Mutations in a minibinder against a Tat pathway signal sequence domain protein

The target was a Tat pathway signal sequence domain protein from Alphaproteobacteria.

Target sequence: MLTRLSPYSPLSFALALFASATSSQAQDAAADVMLELNRVDQIDTACRLTFMARNGLAEDIGSFALETVLIDAEGRVAQLTVFDFGALPAGTPRVRQFDLAELRCDTLGRVLINGVAECAGPVDCAERLRFETRTELELIG

Starting minibinder: QDDDNRMKRVRVYIVDPEGRRTLLIMTMPGKYIARLLKKLAGDRPTRVRRDSPDEMTAIIYLP

Folding the sequences together gives this model.
Amino acid sequence: MLTRLSPYSPLSFALALFASATSSQAQDAAADVMLELNRVDQIDTACRLTFMARNGLAEDIGSFALETVLIDAEGRVAQLTVFDFGALPAGTPRVRQFDLAELRCDTLGRVLINGVAECAGPVDCAERLRFETRTELELIG
Amino acid sequence: QDDDNRMKRVRVYIVDPEGRRTLLIMTMPGKYIARLLKKLAGDRPTRVRRDSPDEMTAIIYLP
């Protein structure tokens, strides 16, 4: 009695297949300007904010300054300021300290980077900013 | 010679049509004040007065 095996061989070209919708997302995220709120210290009547800034771009930033809003623990805007970091050489972290006169640190809740006052560099610094905090204050932007 | 780099304080009063005032403090190197006041005020009527070399008062009138 006849029984024949037929092997399937549908070799198709499944291969074309992933017309590779390469979703390359996060590009340029590797080149950023990192701003870290590192310390908050009450110095007499002033609140001292210590920042570490790292220019992860390929070129130096000749002048870097940020429009900044201080927000209290109740969520109210307490003050507008500009933190002027000066130059940020490529690759090397810089530490900057700013004293906010007549301010209790424990009244603050958040530090909002509201804009870029200066960035003398090759790209739009606002799109490259990344924020970190090692303190109880949020650093957002 | 370093006046543009000296810290200045601006007391900004934002006044609504009913005359209610909100106070906002600006403290920054002097070279940033005009631009930030303009950003804050937009096209709103604004008056500015220097109270001392390092102190200013601004009034922004809401419509």

All structures and binding effects described here were predicted by computer, not measured in a laboratory.

The first round combined Y32M and L36A in the binder's helix, and the pair underperformed badly in silico. Y32 had rested against target A65, V82, A117 and E118 and hydrogen-bonded to D84 and E118, while L36 lay against target E67 and V82. The variant could not be placed reliably on the target. Losing a ring and shortening a nearby side chain may have left too little to cover that surface.

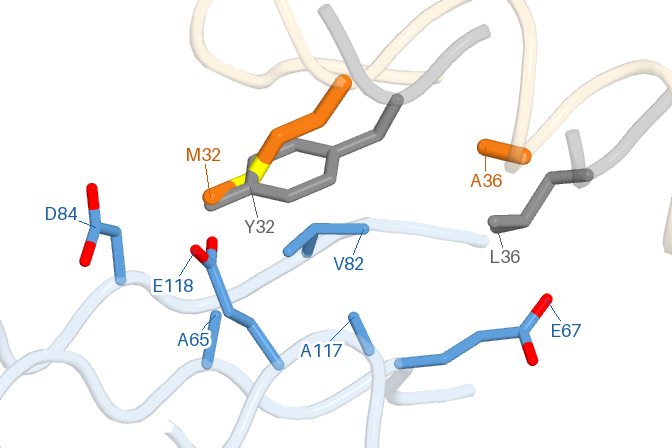
Y32M and L36A near target E67, V82, D84 and E118, with old side chains gray, new ones orange and target residues blue. Only one of the repeated predictions is pictured each time, with dashes for its possible hydrogen bonds; the text counts only contacts that most of the models share.

Round 2 paired L24T with Y32F, which together were expected to reduce affinity sharply. L24, in the binder's second strand, had contacted target L80, and threonine offers less nonpolar surface. Phenylalanine kept the ring at position 32 but lacked its hydroxyl. No dependable binding geometry emerged, and the two effects could not be separated.

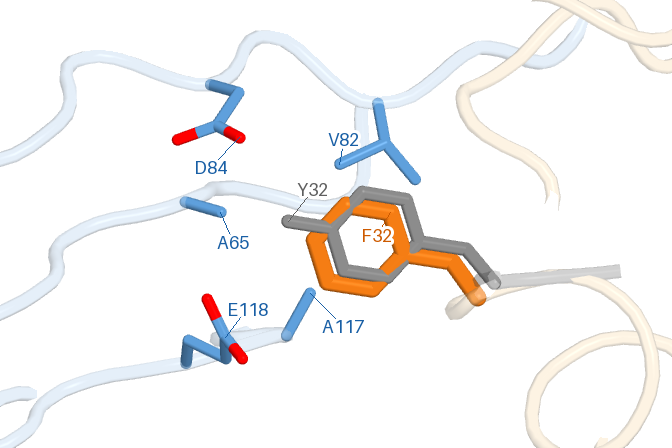
Y32F beside target A65, V82, D84, A117 and E118.

In round 3, K31Y with Y32M also underperformed by a wide margin in silico. Binder K31 had formed a salt bridge with target D84, so the pair removed both the charge and the ring facing that acidic residue. The variant's position on the target was uncertain.

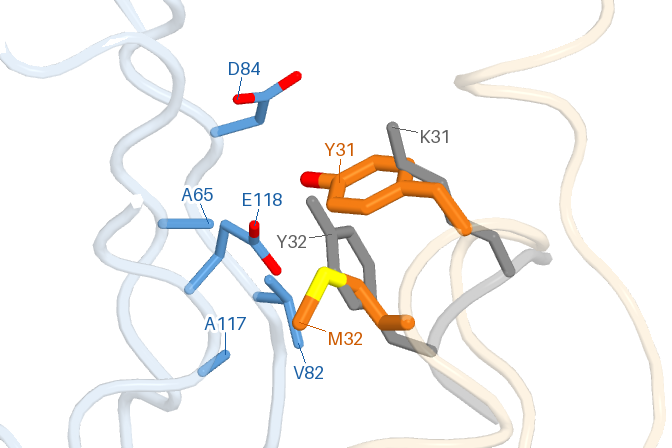
K31Y and Y32M near target V82, D84 and E118.

Round 4 tested I25S alone, and it was expected to reduce affinity greatly. Binder I25 had lain against target Q79 while its backbone hydrogen-bonded to L80, joining the strands of the two proteins. No reliable complex was predicted with serine, which is smaller and less inclined to form a strand.

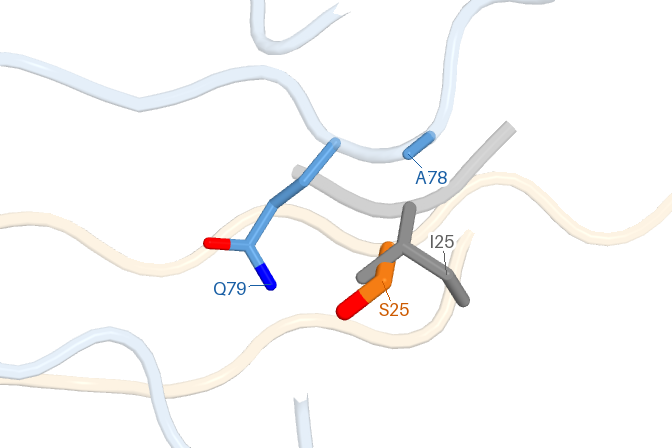
I25S beside target A78 and Q79.

I25E, in round 5, fell far short in silico as well, again without a trustworthy placement. Both serine and glutamate can make the same backbone bond, so the failures suggested that isoleucine's branched, nonpolar side chain mattered, either against target Q79 or in steadying the binder's strand.

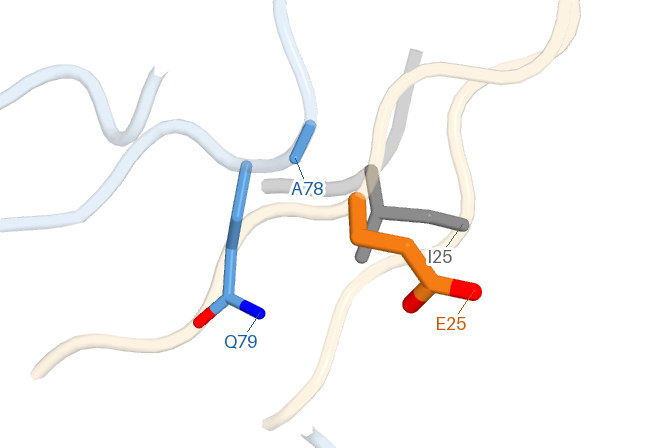
I25E beside target A78 and Q79.

Round 6 introduced Y32V and K39N, and a large reduction in affinity was expected. Valine is much smaller than the binder's tyrosine, and neutral asparagine could not reproduce the salt bridge from binder K39 to target E67. Either loss might explain why the variant found no convincing binding mode.

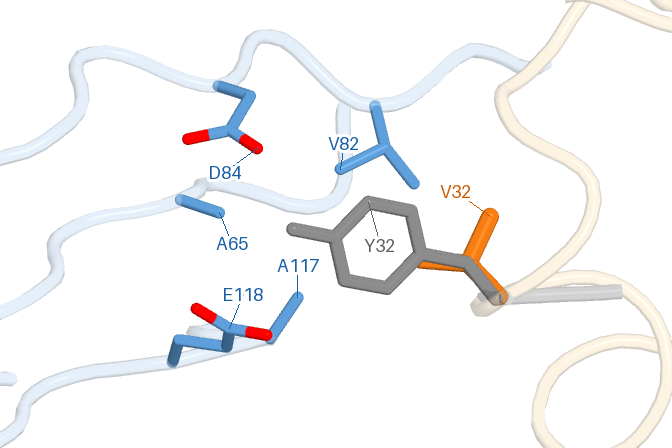
Y32V, laid onto the earlier design's pose, near target V82, D84 and E118.

M28K underperformed severely in silico in round 7. M28, in the binder's second strand, had touched target L80, T81 and V82. The new complex was too uncertain to read, but a charge was probably ill suited to this largely nonpolar patch. The starting sequence remained the best design so far.

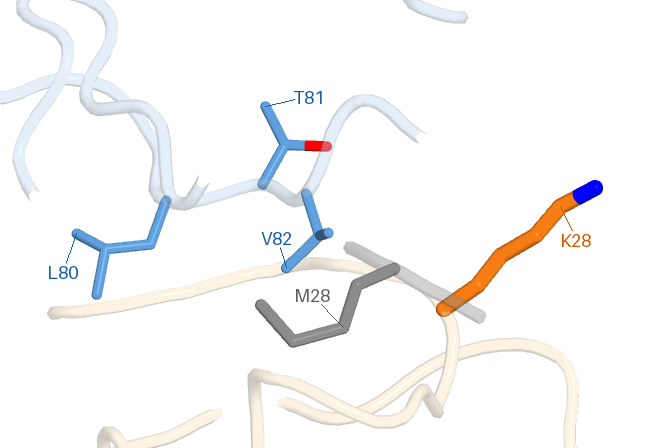
M28K, laid onto the earlier design's pose, beside target L80, T81 and V82.

Round 8 combined D3Y, in the binder's N-terminal loop, with R50D, in its third strand, and the pair was expected to enhance affinity. Neither position touched the target consistently before or after. Elsewhere, binder M7 gained contact with target F83, and binder T27 with target L100. The effect may have been indirect, and neither mutation could be credited alone. Both were carried forward in the new best design so far.

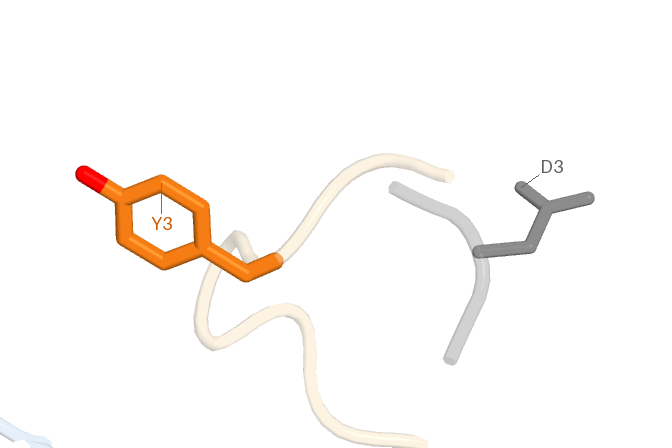
D3Y, with the old binder laid onto the new pose and no target residue close enough to be drawn.

In round 9, M28L with K31P underperformed that design in silico. Leucine preserved the contacts with target T81 and V82, but proline, which can also distort a helix, gave up the salt bridge to target D84. Binder M26 lost contact with target L80, and binder Y32 lost its hydrogen bond to target E118. A new salt bridge from binder R35 to E118 apparently did not compensate.

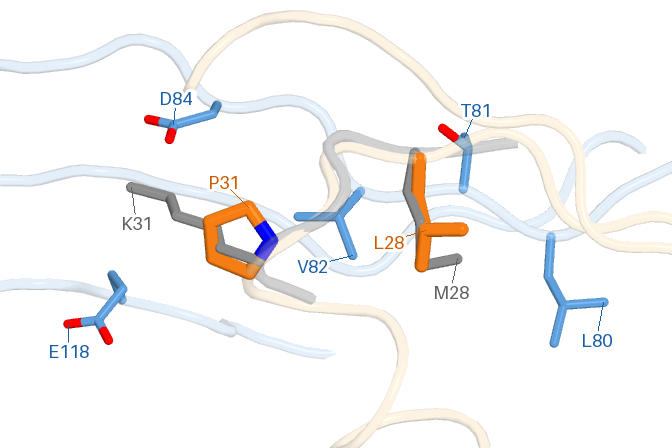
M28L and K31P near target T81, V82, D84 and E118.

R9K, in round 10, was expected to leave affinity about the same. Arginine in the binder's first strand had touched target E102, whereas lysine formed a salt bridge with it and also reached A101. Binder R11, T27 and L40 gained contacts with target E102, A101 and L80, respectively, while binder M7 left target F83. The added contacts brought no net benefit, and the mutation was not kept.

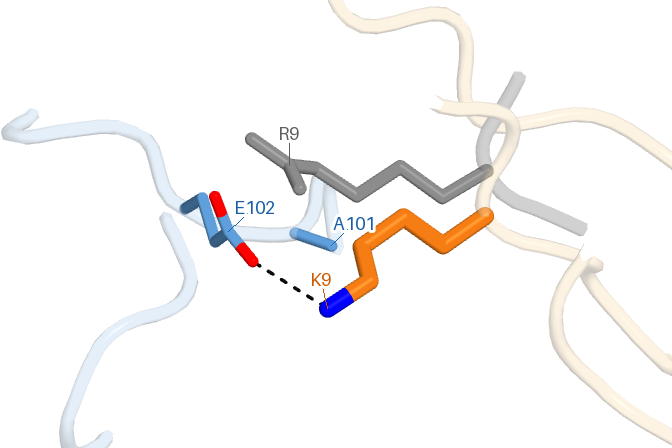
R9K beside target A101 and E102.

Round 11 joined M7Y to Y32F, and the variant greatly underperformed the best design so far in silico. Binder position 7 exchanged its contact with target F83 for one with F98 and for hydrogen bonds to the backbone of V82 and D84. F32 touched the same target residues as tyrosine but lost the hydrogen bonds to D84 and E118. This round alone could not show which change was costly.

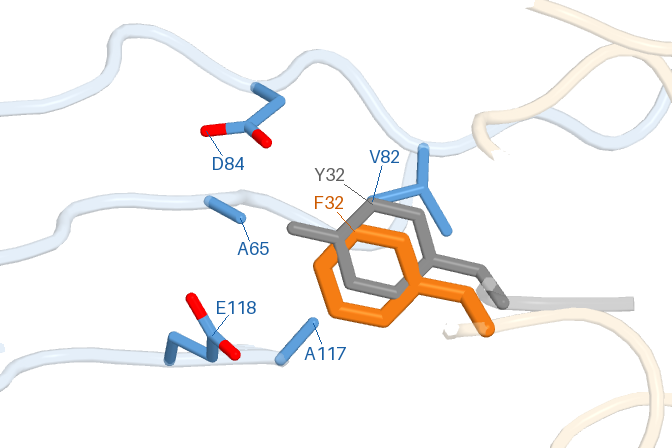
Y32F against target A65, V82, D84, A117 and E118.

K31L and K39R, in round 12, were expected to reduce affinity substantially. Arginine maintained the salt bridge to target E67, whereas leucine had no lasting contact in place of the bridge to target D84. As in round 9, target E118 gained binder R35 as a partner and lost its hydrogen bond from Y32. The missing charge at position 31 was a plausible cause, although K39R may have contributed.

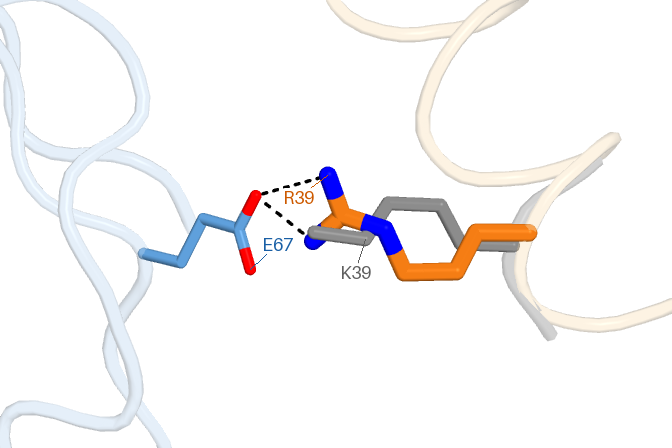
K39R beside target E67.

Round 13 brought N5R together with Y32D, and the result underperformed heavily in silico. N5, in the binder's loop, had only grazed target Q97 and F98. The variant had no reliable placement, perhaps because aspartate replaced a large ring with a negative charge near the acidic target residues D84 and E118.

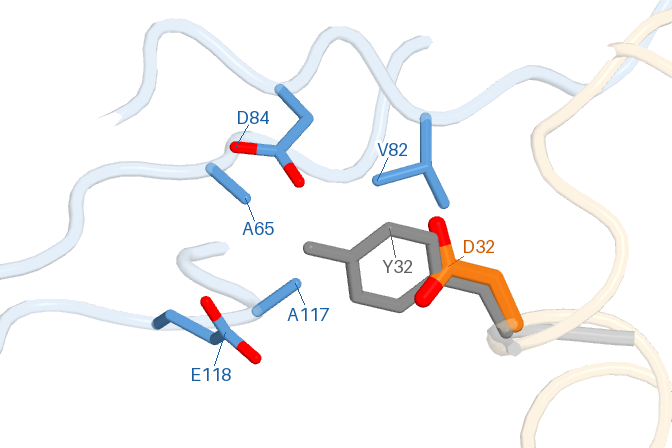
Y32D, laid onto the earlier design's pose, near target V82, D84 and E118.

A steep reduction in affinity was expected for Y32L with L36K in round 14. Leucine lacked the broad face of the binder's tyrosine. Lysine might in principle have paired with target E67, but it also brought a charge toward nonpolar target V82. No credible complex was obtained to test either idea.

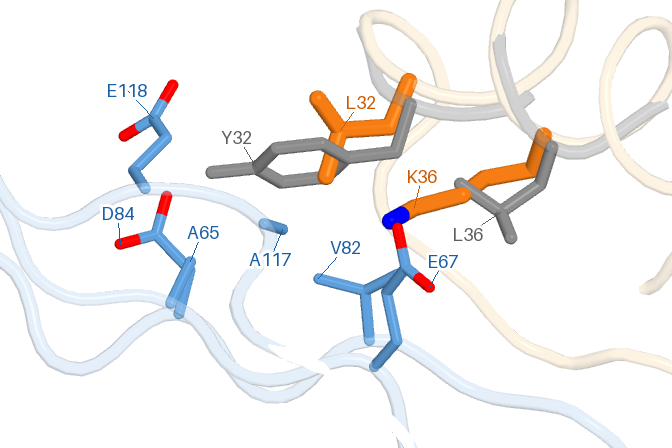
Y32L and L36K, laid onto the earlier design's pose, near target E67, V82, D84 and E118.

In round 15, K31E on its own underperformed in silico. The salt bridge to target D84 gave way to two negative charges close together, and binder Y32 lost its hydrogen bond to target E118. This single mutation supported the inference that position 31 was best served by a positive charge.

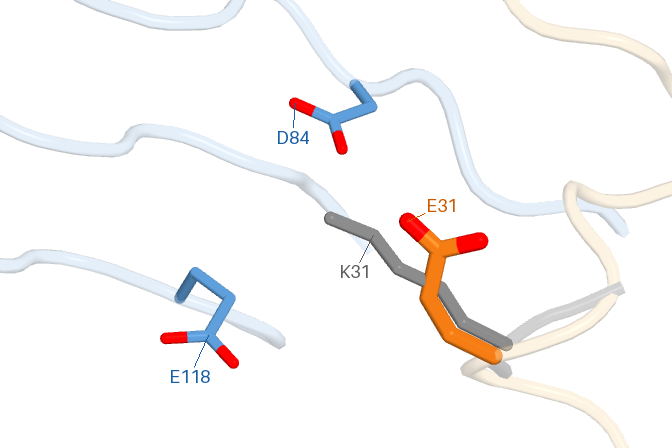
K31E near target D84 and E118.

N5L performed about as well in silico as the best design so far in round 16. Asparagine had brushed target Q97 and F98, while leucine settled against target D84. A nonpolar side chain probably had little to gain beside an acid, and N5 was retained.

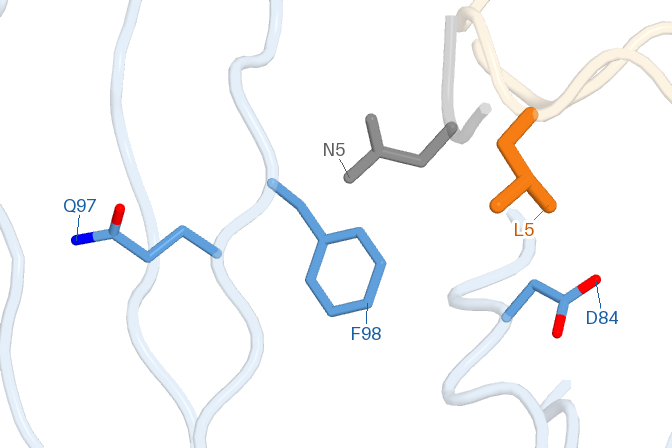
N5L near target D84, Q97 and F98.

Round 17 combined L24I and P29K, which were expected to reduce affinity markedly. Isoleucine kept only a glancing contact with target L80. Lysine, replacing a loop proline that had skimmed target V82, formed a salt bridge with D84. However, the binder shifted, and its M7 and T27 lost contact with target F83 and L100. A poorer fit at position 24 or a looser loop could have outweighed the new bridge.

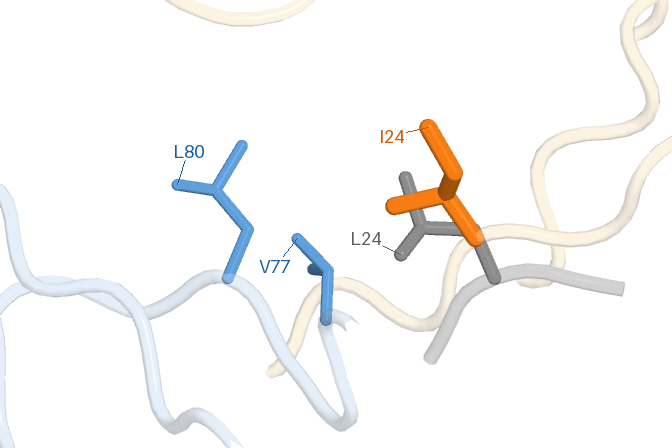
L24I near target V77 and L80.

Round 18 tested Y32F alone, and affinity was expected to be essentially unchanged. The ring still covered target A65, V82, D84, A117 and E118 without its hydrogen bonds, and binder T27 traded a backbone bond with target T81 for one with V82. The hydroxyl therefore seemed dispensable, pointing to M7Y as the main liability in round 11 and, less directly, to L24T in round 2. Tyrosine was kept.

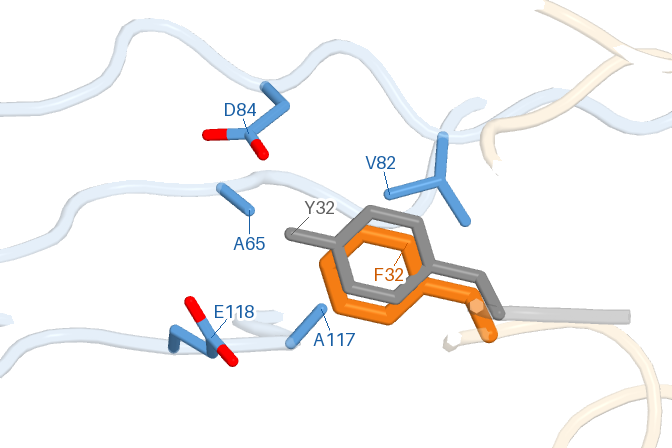
Y32F against target A65, V82, D84, A117 and E118.

In round 19, L36Q outperformed the best design so far in silico and was adopted. Glutamine preserved leucine's contacts with target E67 and V82 and added a hydrogen bond to E67. Its methylene groups and amide tip probably suited this boundary between nonpolar and acidic surface. Binder T27 made the same backbone exchange as in round 18, so that was unlikely to explain the gain.

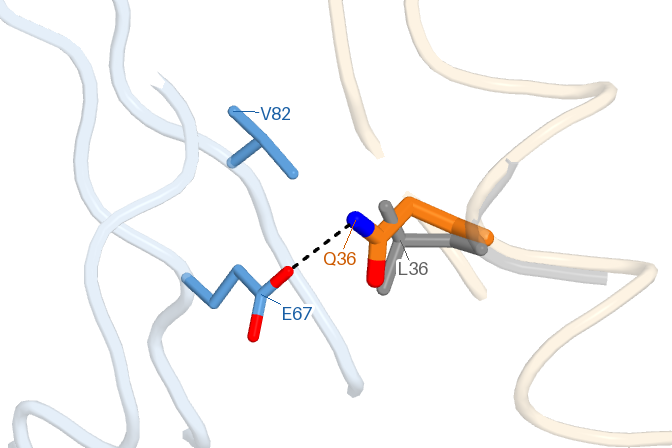
L36Q beside target E67 and V82.

The best design overall carried D3Y, L36Q and R50D, and it far outperformed the starting sequence in silico.

Final minibinder: QDYDNRMKRVRVYIVDPEGRRTLLIMTMPGKYIARQLKKLAGDRPTRVRDDSPDEMTAIIYLP

Its interface was predicted with confidence. In this model, binder Y3 lay against target F85, R96 and F98 and hydrogen-bonded to the backbone of Q97, contacts that had not been consistently present when the mutation was introduced.

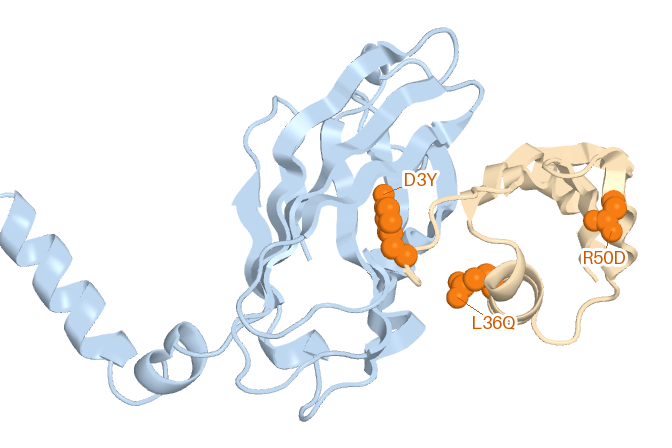
The final complex, with the target pale blue, the binder pale orange and the side chains that differ from the start as orange spheres.

For this target, the predictions favored a binder strand paired with the backbone at target L80 and V82, with leucine at binder position 24, isoleucine at 25 and methionine at 28. On the binder's helix, they favored a positive charge at 31 facing target D84, an aromatic ring at 32 over target A65 and V82, and glutamine at 36 facing target E67. The salt bridge from binder K39 to E67 was retained, though never tested alone. The predictions argued against small polar or acidic residues at 25, lysine at 28, an acid at 31 and probably tyrosine at 7. Every variant without a ring at 32 also fared badly, although each carried a second mutation.